Computational notebook: nanobody variants against ribose 5-phosphate isomerase

The target was ribose 5-phosphate isomerase from Bacillota, possibly a single domain of it. The binder was a nanobody of 117 residues, numbered sequentially along the chain shown. Every structure and every binding outcome below was computed; none was measured at the bench.

Target sequence: MSNYFNDKRGQYEKIINILCEYKGINREKLLEILKDKECKYLFFLLIKKYGCDDMKMIQQDFPSINTKNINSNFRKAREKILLNTKIRNMYFEAENVLEKIE
Starting binder sequence: QVQLAESGGGLVQPGGSLRLSCSASGGFDKIKFTGWYRQAPGKQRELVASIIQIIEELTNYADSVKGRFTISRDNVEKRVYLEMNNLKPEDTAVYYCNAQRRTTYYWGQGTQVTVSS

Here is the predicted structure of the unmutated complex.
Amino acid sequence: MSNYFNDKRGQYEKIINILCEYKGINREKLLEILKDKECKYLFFLLIKKYGCDDMKMIQQDFPSINTKNINSNFRKAREKILLNTKIRNMYFEAENVLEKIE
Amino acid sequence: QVQLAESGGGLVQPGGSLRLSCSASGGFDKIKFTGWYRQAPGKQRELVASIIQIIEELTNYADSVKGRFTISRDNVEKRVYLEMNNLKPEDTAVYYCNAQRRTTYYWGQGTQVTVSS
Repeated sequence: MSNYFNDKRGQYEKIINILCEYKGINREKLLEILKDKECKYLFFLLIKKYGCDDMKMIQQDFPSINTKNINSNFRKAREKILLNTKIRNMYFEAENVLEKIE
Repeated sequence: QVQLAESGGGLVQPGGSLRLSCSASGGFDKIKFTGWYRQAPGKQRELVASIIQIIEELTNYADSVKGRFTISRDNVEKRVYLEMNNLKPEDTAVYYCNAQRRTTYYWGQGTQVTVSS
């Protein structure tokens, strides 16, 4: 049987792929996601929303991220989604993709 | 298509209170962002308050209304409210409900709020 953590890894990979598509980059350049403030905030919103915020999983791709980084950026992203239409549109587009099940 | 309807506007004296209501025809549960905007004569439409449902409910207010206005969402009655207290003449405007479903924004027809002696 697949376990719950394998399902969360799959969700995490979908989030990464969506963000890479927004940036116009392939996955091997995924560190560039954190260089764009809008994509960075979207990343932290999505991993918290879908429970994909396991530290060991994230650190495989982003070794310098810690719990304080996640919490701090998530708080900032919550503020931005209320005020910034671009971030809000990106979030709802990502939500729509992530919640389709085939 | 989502259709929004505002109610609760009217004439009130300074210091008074009004409660605006916004309802949606179908699809209320899929609307995660709602805002109240206002437009006074000769001015651009401005955001007054907004509410978003993501992980938890979050709200935002224009500085001019903080502490006086409260936005809320009632999922049982399927309405978003704007409670307006301590109203001032500068709050006089047409108030519009706005809602976002995915990347599409919907607007109500507006309700007049007039604050005068």

The starting design was modelled against helical parts of the target, with all three of its loops taking part. In CDR1, binder K32 packed against the target's F92 and formed a salt bridge with its E95, while binder F33 lay on the target's R88. CDR2 supplied most of the greasy contact: I52 met the target's I81, L82 and R88, I54 met I81 and Y91, I55 met K48, K49 and F74, and L58 met R78 and L82. Beside them, binder E56 paired with the target's R78, and framework residue N60 packed on L82 and L83. In CDR3, binder Q100 hydrogen-bonded to the target's R88 and N89 and packed on R88 and F92. Binder R102 rested on N96, T103 on N89 and E93, and Y105 packed on T85 and hydrogen-bonded to R88. This design was the first running best.

1. Adding I52->L/Y105->Q to the binder should make binding no different, by the prediction. In CDR2, L52 kept the target's I81 and L82 but lost R88. In CDR3, Q105 retained only a glancing touch on T85 and R88, where Y105 had packed and hydrogen-bonded. Leucine is as greasy as isoleucine and of the same size, which probably explains why the contact with I81 and L82 survived. The running best was unchanged.

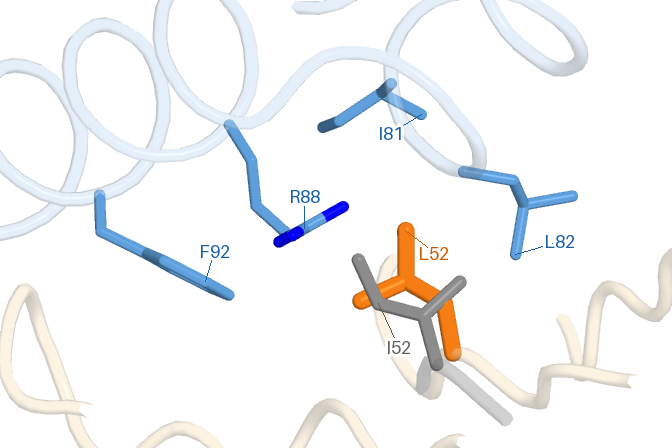
Close-up of I52->L, with the old side chain in gray, the new one in orange and target residues I81, L82, R88 and F92 in blue. Dashes in these pictures mark polar contacts in a single prediction; the description keeps to bonds found in a majority of the models.

2. The F33->S/L58->M variant will presumably show far weaker predicted binding than the running best. F33 had packed on the target's R88, and L58 on R78 and L82. The model could not place the variant reliably, so no new contacts can be read. Serine is small and polar and could hardly replace the phenyl ring, which may have contributed, but the two substitutions were not separated. Neither was kept.

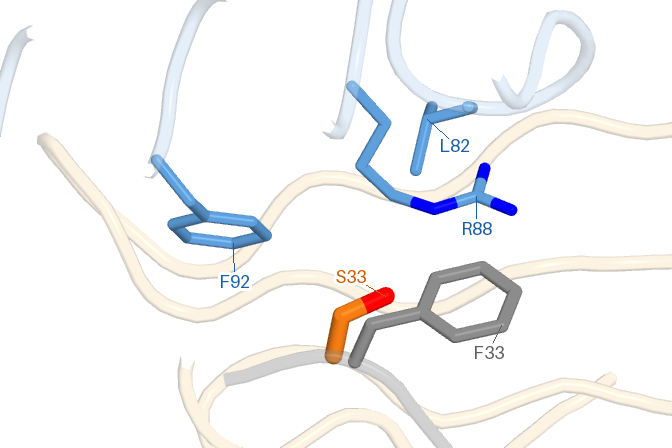
Close-up of F33->S, with target residues L82, R88 and F92.

3. What happens to predicted binding with E56->D/R102->G is that it stays put. In CDR2, D56 kept the salt bridge to the target's R78, though without the packing E56 had made. In CDR3, R102 had lain on N96; G102, with no side chain, only grazed F92. Aspartate carries the same negative charge as glutamate, which presumably preserved the pairing with R78. The running best stood.

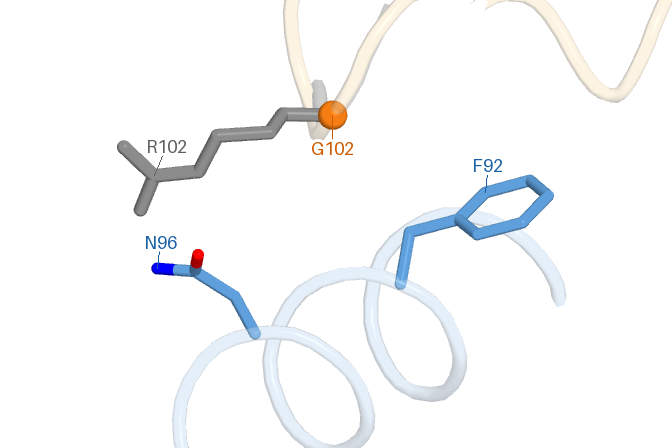
Close-up of R102->G, with target residues F92 and N96.

4. Adding I52->T/T103->A to the binder should make predicted binding far weaker. I52 had packed on the target's I81, L82 and R88, and T103 on N89 and E93. No dependable arrangement came out for the variant, so its contacts stay unknown. Both substitutions trimmed side chains that touched the target, and threonine is also more polar than isoleucine; either change could have hurt. The pair was dropped.

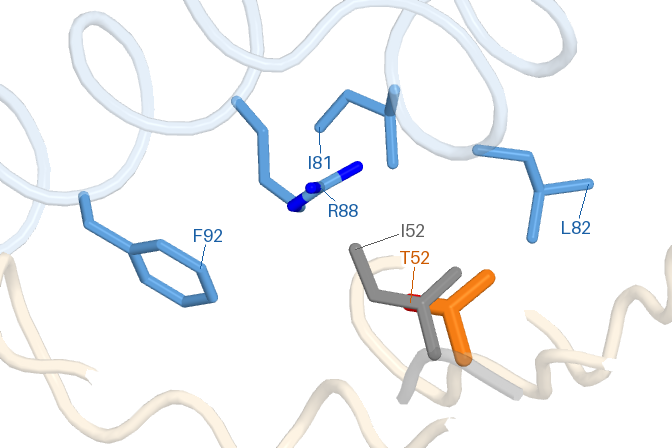
Close-up of I52->T, with target residues I81, L82, R88 and F92.

5. The I51->W variant will presumably show predicted binding on par with the running best. I51 sits in CDR2 but only skimmed the target's L82, and W51 did the same despite its much larger ring system. Elsewhere, binder I54 lost its packing on I81 and R102 its packing on N96. The added bulk apparently found no new surface on the target to cover. The substitution was not carried forward.

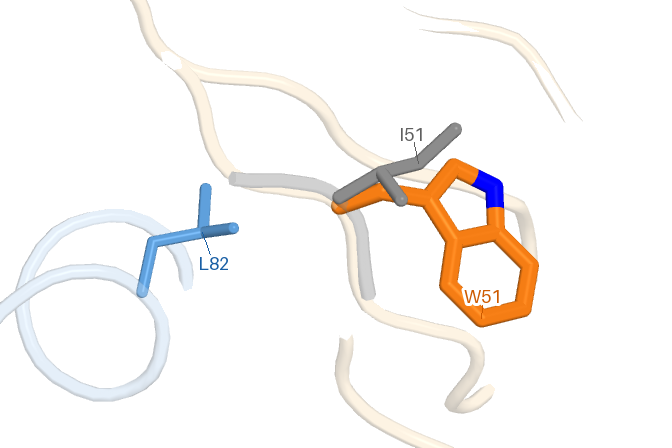
Close-up of I51->W, with target residue L82.

6. What happens to predicted binding with I52->L/Y105->H is that it stays put. L52 again held the target's I81 and L82 without R88, as it had beside Q105. H105 only brushed T85 and R88, losing the packing and hydrogen bond of Y105. Like glutamine, histidine is polar and smaller than tyrosine, and the weakened contact again carried no visible predicted cost. The running best remained the starting design.

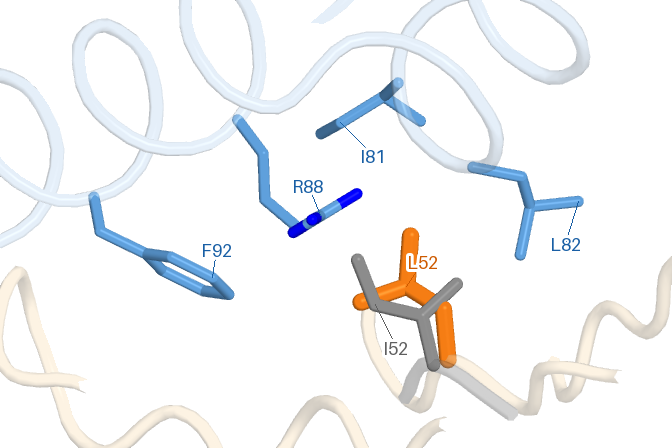
Close-up of I52->L beside Y105->H, with target residues I81, L82, R88 and F92.

7. Adding I52->T alone to the binder should make predicted binding weaker. T52 kept the target's L82 but let go of I81 and R88. Binder F33 picked up packing on L82, while I55 lost K48 and R102 lost N96. Threonine is smaller and more polar than isoleucine, a likely reason for the poorer hold on this greasy patch. The predicted drop was smaller than when T103->A came along too, hinting that T103 also mattered. I52 stayed.

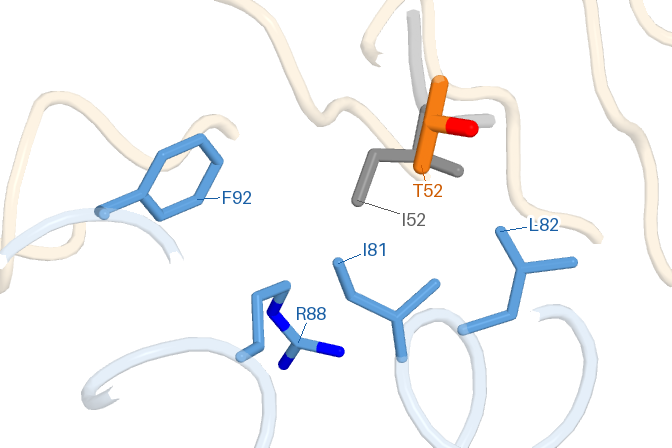
Close-up of I52->T as a single substitution, with target residues I81, L82, R88 and F92.

8. The L58->I/T59->G variant will presumably show predicted binding on par with the running best. I58 packed on the target's R78 and L82 just as L58 had, and G59 skimmed L82 as T59 had. Binder F33 gained L82, and I54 exchanged I81 for K49. Leucine and isoleucine are equally greasy and alike in size, which fits the unchanged contacts at 58. Neither substitution was adopted.

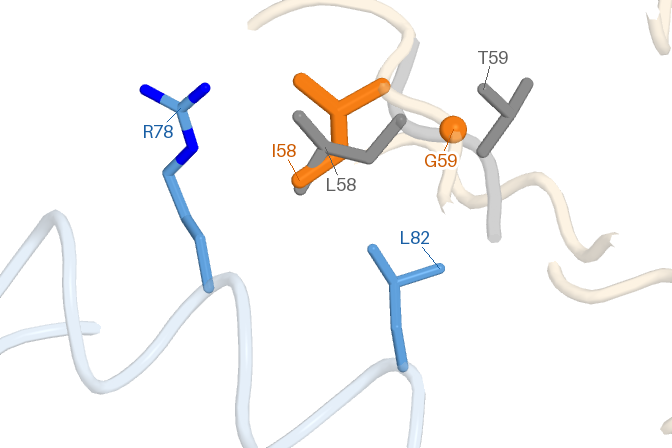
Close-up of L58->I/T59->G, with target residues R78 and L82.

9. What happens to predicted binding with F33->Y/Y105->Q is that it goes up. In CDR1, Y33 packed on the target's R88 as F33 had. In CDR3, Q105 only grazed T85 and R88, giving up the packing and hydrogen bond of Y105. The listed contacts therefore do not explain the gain. Tyrosine keeps the aromatic ring and adds a polar hydroxyl, which may have helped, but the pair was never split. Both substitutions were carried forward in the new running best.

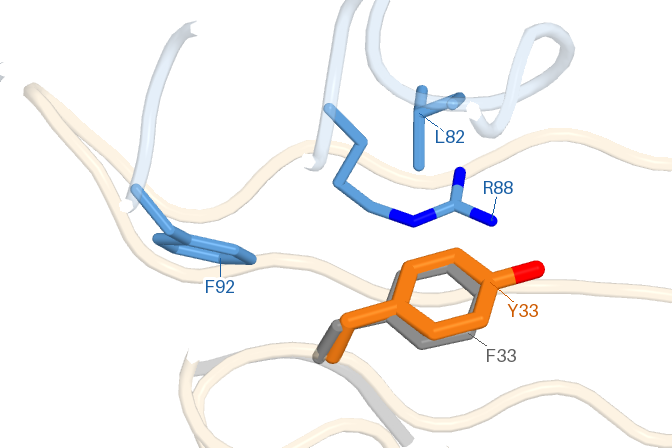
Close-up of F33->Y, with target residues L82, R88 and F92.

10. Adding S50->Y/I51->M to the binder should make predicted binding far weaker. Y50 packed on the target's L82 and L83, where S50 had only skimmed L82, while M51 lost its light touch on L82. Binder N60 stopped packing on L82, and K32 packed on E95 but came close to K49, which carries the same positive charge. The bulk of tyrosine in place of a small serine may have disturbed its surroundings, outweighing the new contact. S50 and I51 were retained.

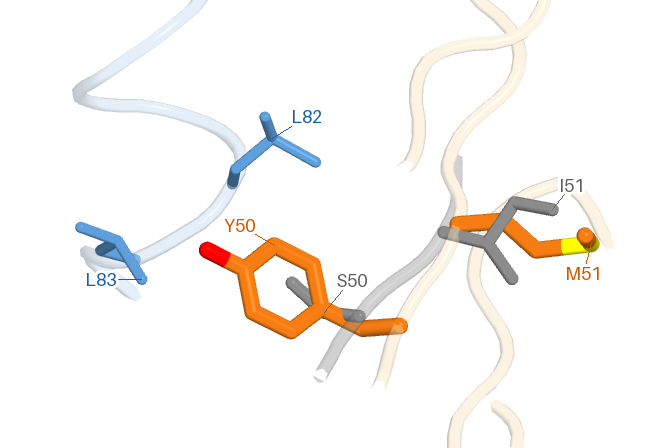
Close-up of S50->Y/I51->M, with target residues L82 and L83.

11. The Y33->Q/Q100->D variant will presumably show far weaker predicted binding than the running best. Y33 had packed on the target's R88; Q100 had packed on R88 and F92 and hydrogen-bonded to R88 and N89. The model offered no pose worth trusting, so the replacements' contacts are unknown. Glutamine lacks tyrosine's aromatic ring, a plausible part of the loss, though the share of each substitution cannot be told. The running best kept Y33 and Q100.

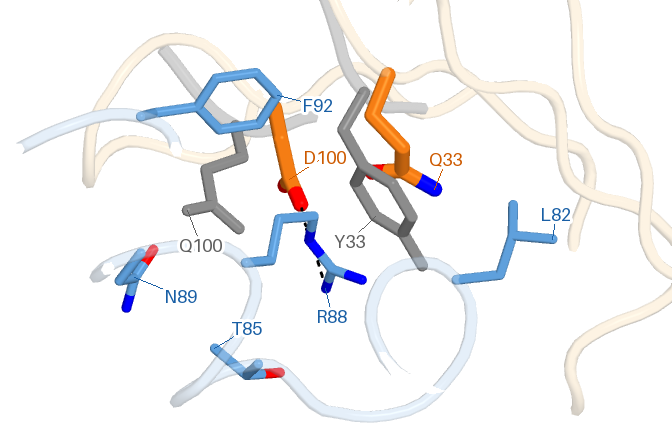
Close-up of Y33->Q/Q100->D, with target residues L82, T85, R88, N89 and F92.

12. What happens to predicted binding with I52->F is that it goes down. In this background I52 packed on the target's I81, L82, R88 and F92. F52 kept I81, L82 and F92, gained Y91 and lost R88, while binder Y33 gained packing on L82. The tally of contacts hardly accounts for the drop; the larger phenyl ring may simply have fitted less well in the space isoleucine used. I52 was kept.

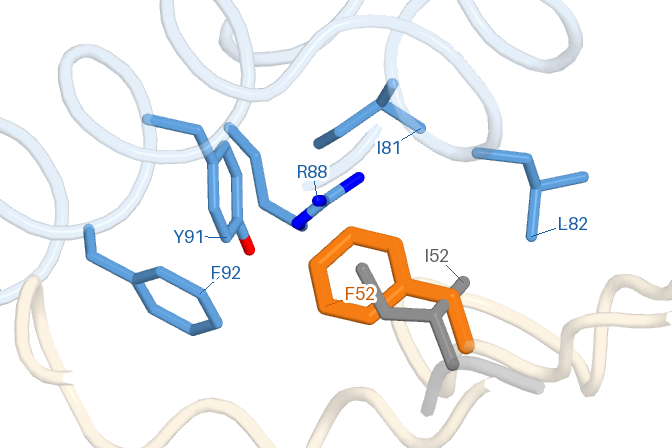
Close-up of I52->F, with target residues I81, L82, R88, Y91 and F92.

13. Adding L58->F to the binder should make predicted binding tighter. L58 had packed on the target's R78; F58 kept that contact and added F74. Nearby, binder S50 formed a side-chain hydrogen bond to the backbone of L82, I54 gained K49, and framework L47 gained L83. The salt bridge from binder E56 to R78 disappeared. A broad aromatic side chain suits a neighbor like F74, which probably outweighed that loss. F58 joined Y33 and Q105 in the new running best.

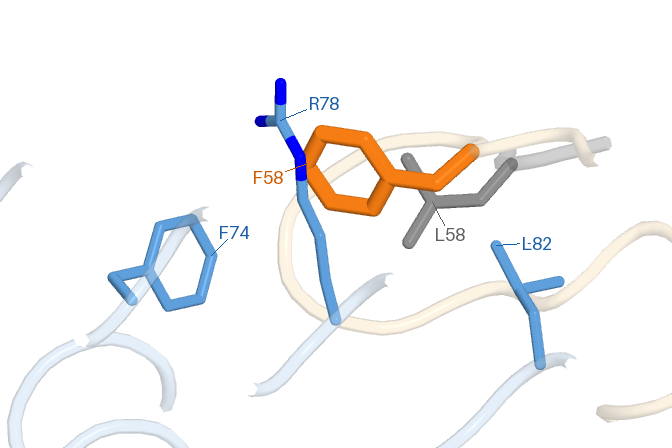
Close-up of L58->F, with target residues F74, R78 and L82.

14. The S50->M/I52->Y variant will presumably show far weaker predicted binding than the running best. S50 had hydrogen-bonded through its side chain to the backbone of the target's L82, and I52 had packed on I81 and L82. The variant yielded no convincing placement. Methionine's nonpolar side chain is a poor stand-in for serine's hydrogen-bonding hydroxyl, which may account for some of the loss; the effect of Y52 cannot be separated from it. Both were discarded.

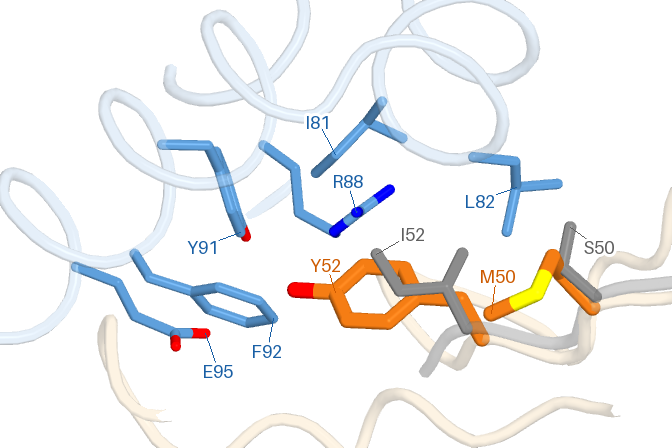
Close-up of S50->M/I52->Y, with target residues I81, L82, R88, Y91, F92 and E95.

15. What happens to predicted binding with Q100->T/T103->V is that it stays put. T100 kept the target's F92 but lost its packing on R88 and the hydrogen bonds to R88 and N89. V103 held E93 and traded N89 for N96. Binder Q105 gained a hydrogen bond to N89, which may have made up for part of what Q100 gave up. The running best kept Q100 and T103.

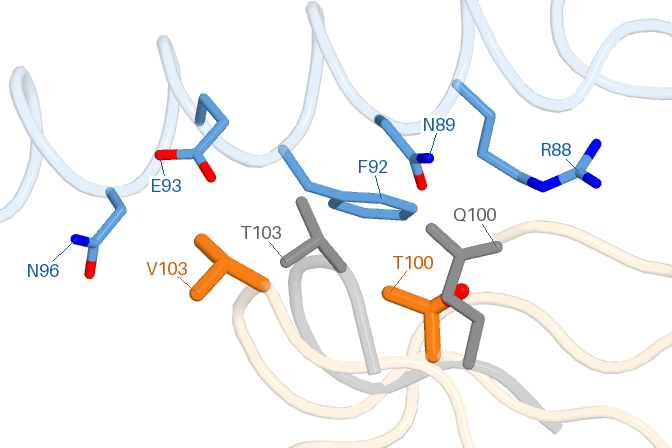
Close-up of Q100->T/T103->V, with target residues R88, N89, F92, E93 and N96.

16. Adding I54->V/F58->W to the binder should make predicted binding tighter. V54 kept the hydrogen bond from its own backbone to the target's K49, but its packing moved from K49 and I81 to Y91. W58 held F74 and R78 and added L45 and I81. Tryptophan's larger aromatic surface is a reasonable source of the gain, though V54 came with it and the two were not tested apart. Both were carried forward, alongside Y33 and Q105.

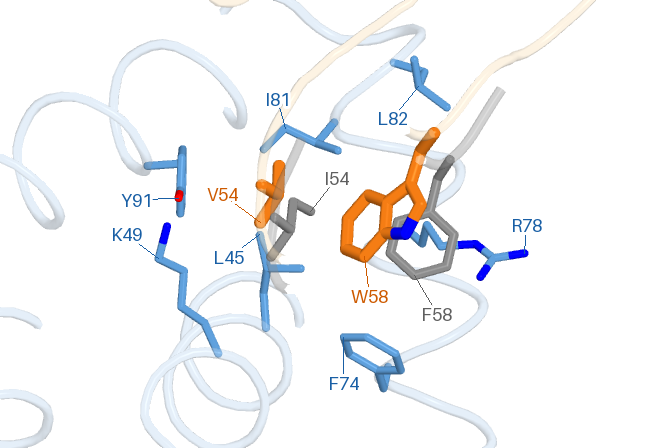
Close-up of I54->V/F58->W, with target residues L45, K49, F74, R78, I81, L82 and Y91.

17. The E56->D variant will presumably show predicted binding on par with the running best. By now E56 only skimmed the target's R78, its earlier salt bridge gone, and D56 made no lasting contact at all. Aspartate has the same charge on a shorter side chain, so a lost touch is unsurprising, and there was little interaction left to lose. E56 was kept.

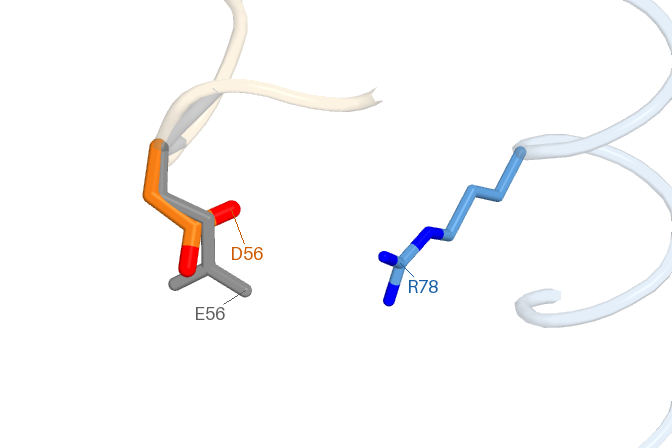
Close-up of E56->D, with target residue R78.

18. What happens to predicted binding with I52->N/V54->T is that it goes down, and by a wide margin. I52 had packed on the target's I81, L82 and R88; V54 had packed on Y91 and hydrogen-bonded to K49 through its backbone. The model could not settle the variant on the target. Both substitutions put polar side chains where greasy ones had been, a likely handicap, but their separate effects are unknown. I52 and V54 remained.

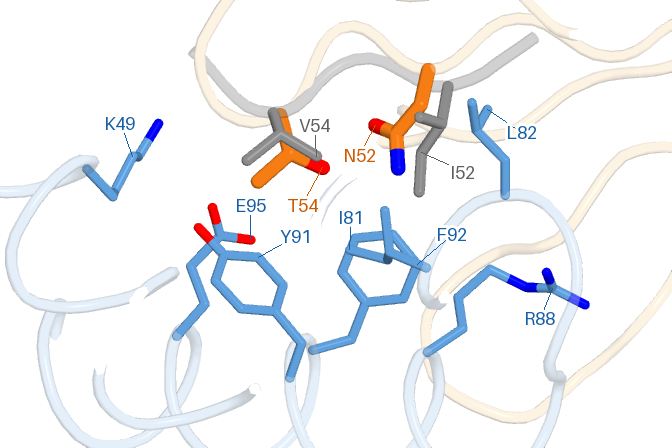
Close-up of I52->N/V54->T, with target residues K49, I81, L82, R88, Y91, F92 and E95.

19. Adding I51->W/I55->E to the binder should make predicted binding no different. W51 merely skimmed the target's L82, as I51 had. E55 kept K48 and K49 but lost F74; V54 gained K49, and W58 exchanged F74 for K48. Glutamate's negative charge beside two lysines may have offset the lost greasy contact. Neither substitution was adopted.

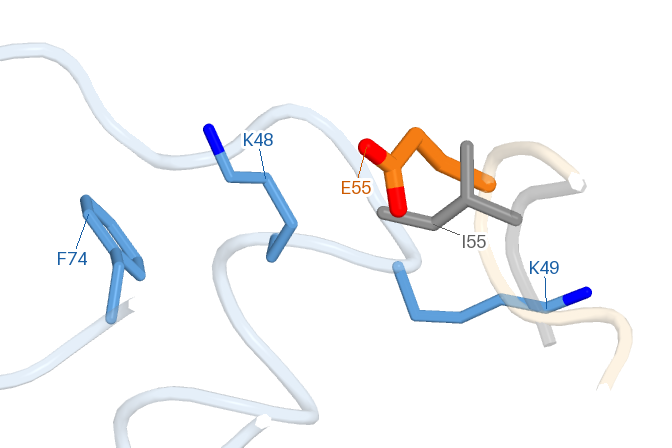
Close-up of I55->E, with target residues K48, K49 and F74.

The overall best was therefore the variant from trial 16, the starting design with F33->Y, I54->V, L58->W and Y105->Q. Its predicted binding was far stronger than the start's, and its modelled interface was confident.

Final binder sequence: QVQLAESGGGLVQPGGSLRLSCSASGGFDKIKYTGWYRQAPGKQRELVASIIQVIEEWTNYADSVKGRFTISRDNVEKRVYLEMNNLKPEDTAVYYCNAQRRTTQYWGQGTQVTVSS

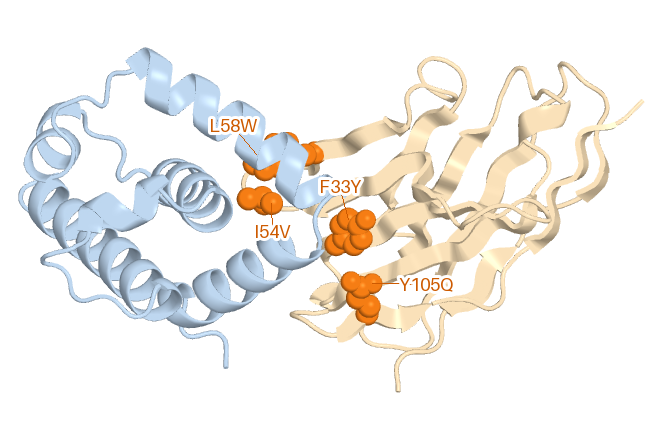
The whole final complex, with the target in pale blue, the binder in pale orange and the side chains that differ from the start as orange spheres.

What this target wants from a binder, as far as the predictions go, is a greasy CDR2 framed by aromatic and polar contacts. Position 58 favored a broad aromatic side chain over the target's F74 and R78: phenylalanine helped on its own, and tryptophan came with a further gain, though alongside V54. Position 52 favored isoleucine, set against I81 and L82. Leucine was tolerated in two pairs, threonine and phenylalanine each lost ground alone, and the pairs bringing asparagine or tyrosine there fared far worse.

Position 33 appeared to want an aromatic ring near R88, with tyrosine part of a winning pair; serine and glutamine appeared only in pairs that failed badly. Position 50 seemed best left as a small serine able to reach the backbone of L82, since both pairs with larger residues did poorly. At 54, isoleucine and valine both served, while threonine was seen only in a failing pair.

Other positions looked more forgiving. Aspartate could replace E56, 105 accepted glutamine or histidine in pairs, and tryptophan at 51 changed little. I55 tolerated glutamate near K48 and K49, at least beside W51. In CDR3, threonine at 100 and valine at 103 held up together, but the pair with aspartate at 100 failed, and alanine at 103 seemed to deepen the loss from T52. K32, facing F92 and E95, and N60, on L82 and L83, were never varied, so their importance is only inferred from their contacts. Overall, the predictions favor keeping CDR2 greasy at 52 and broadly aromatic at 58, and avoiding polar replacements at 52 and bulky ones at 50.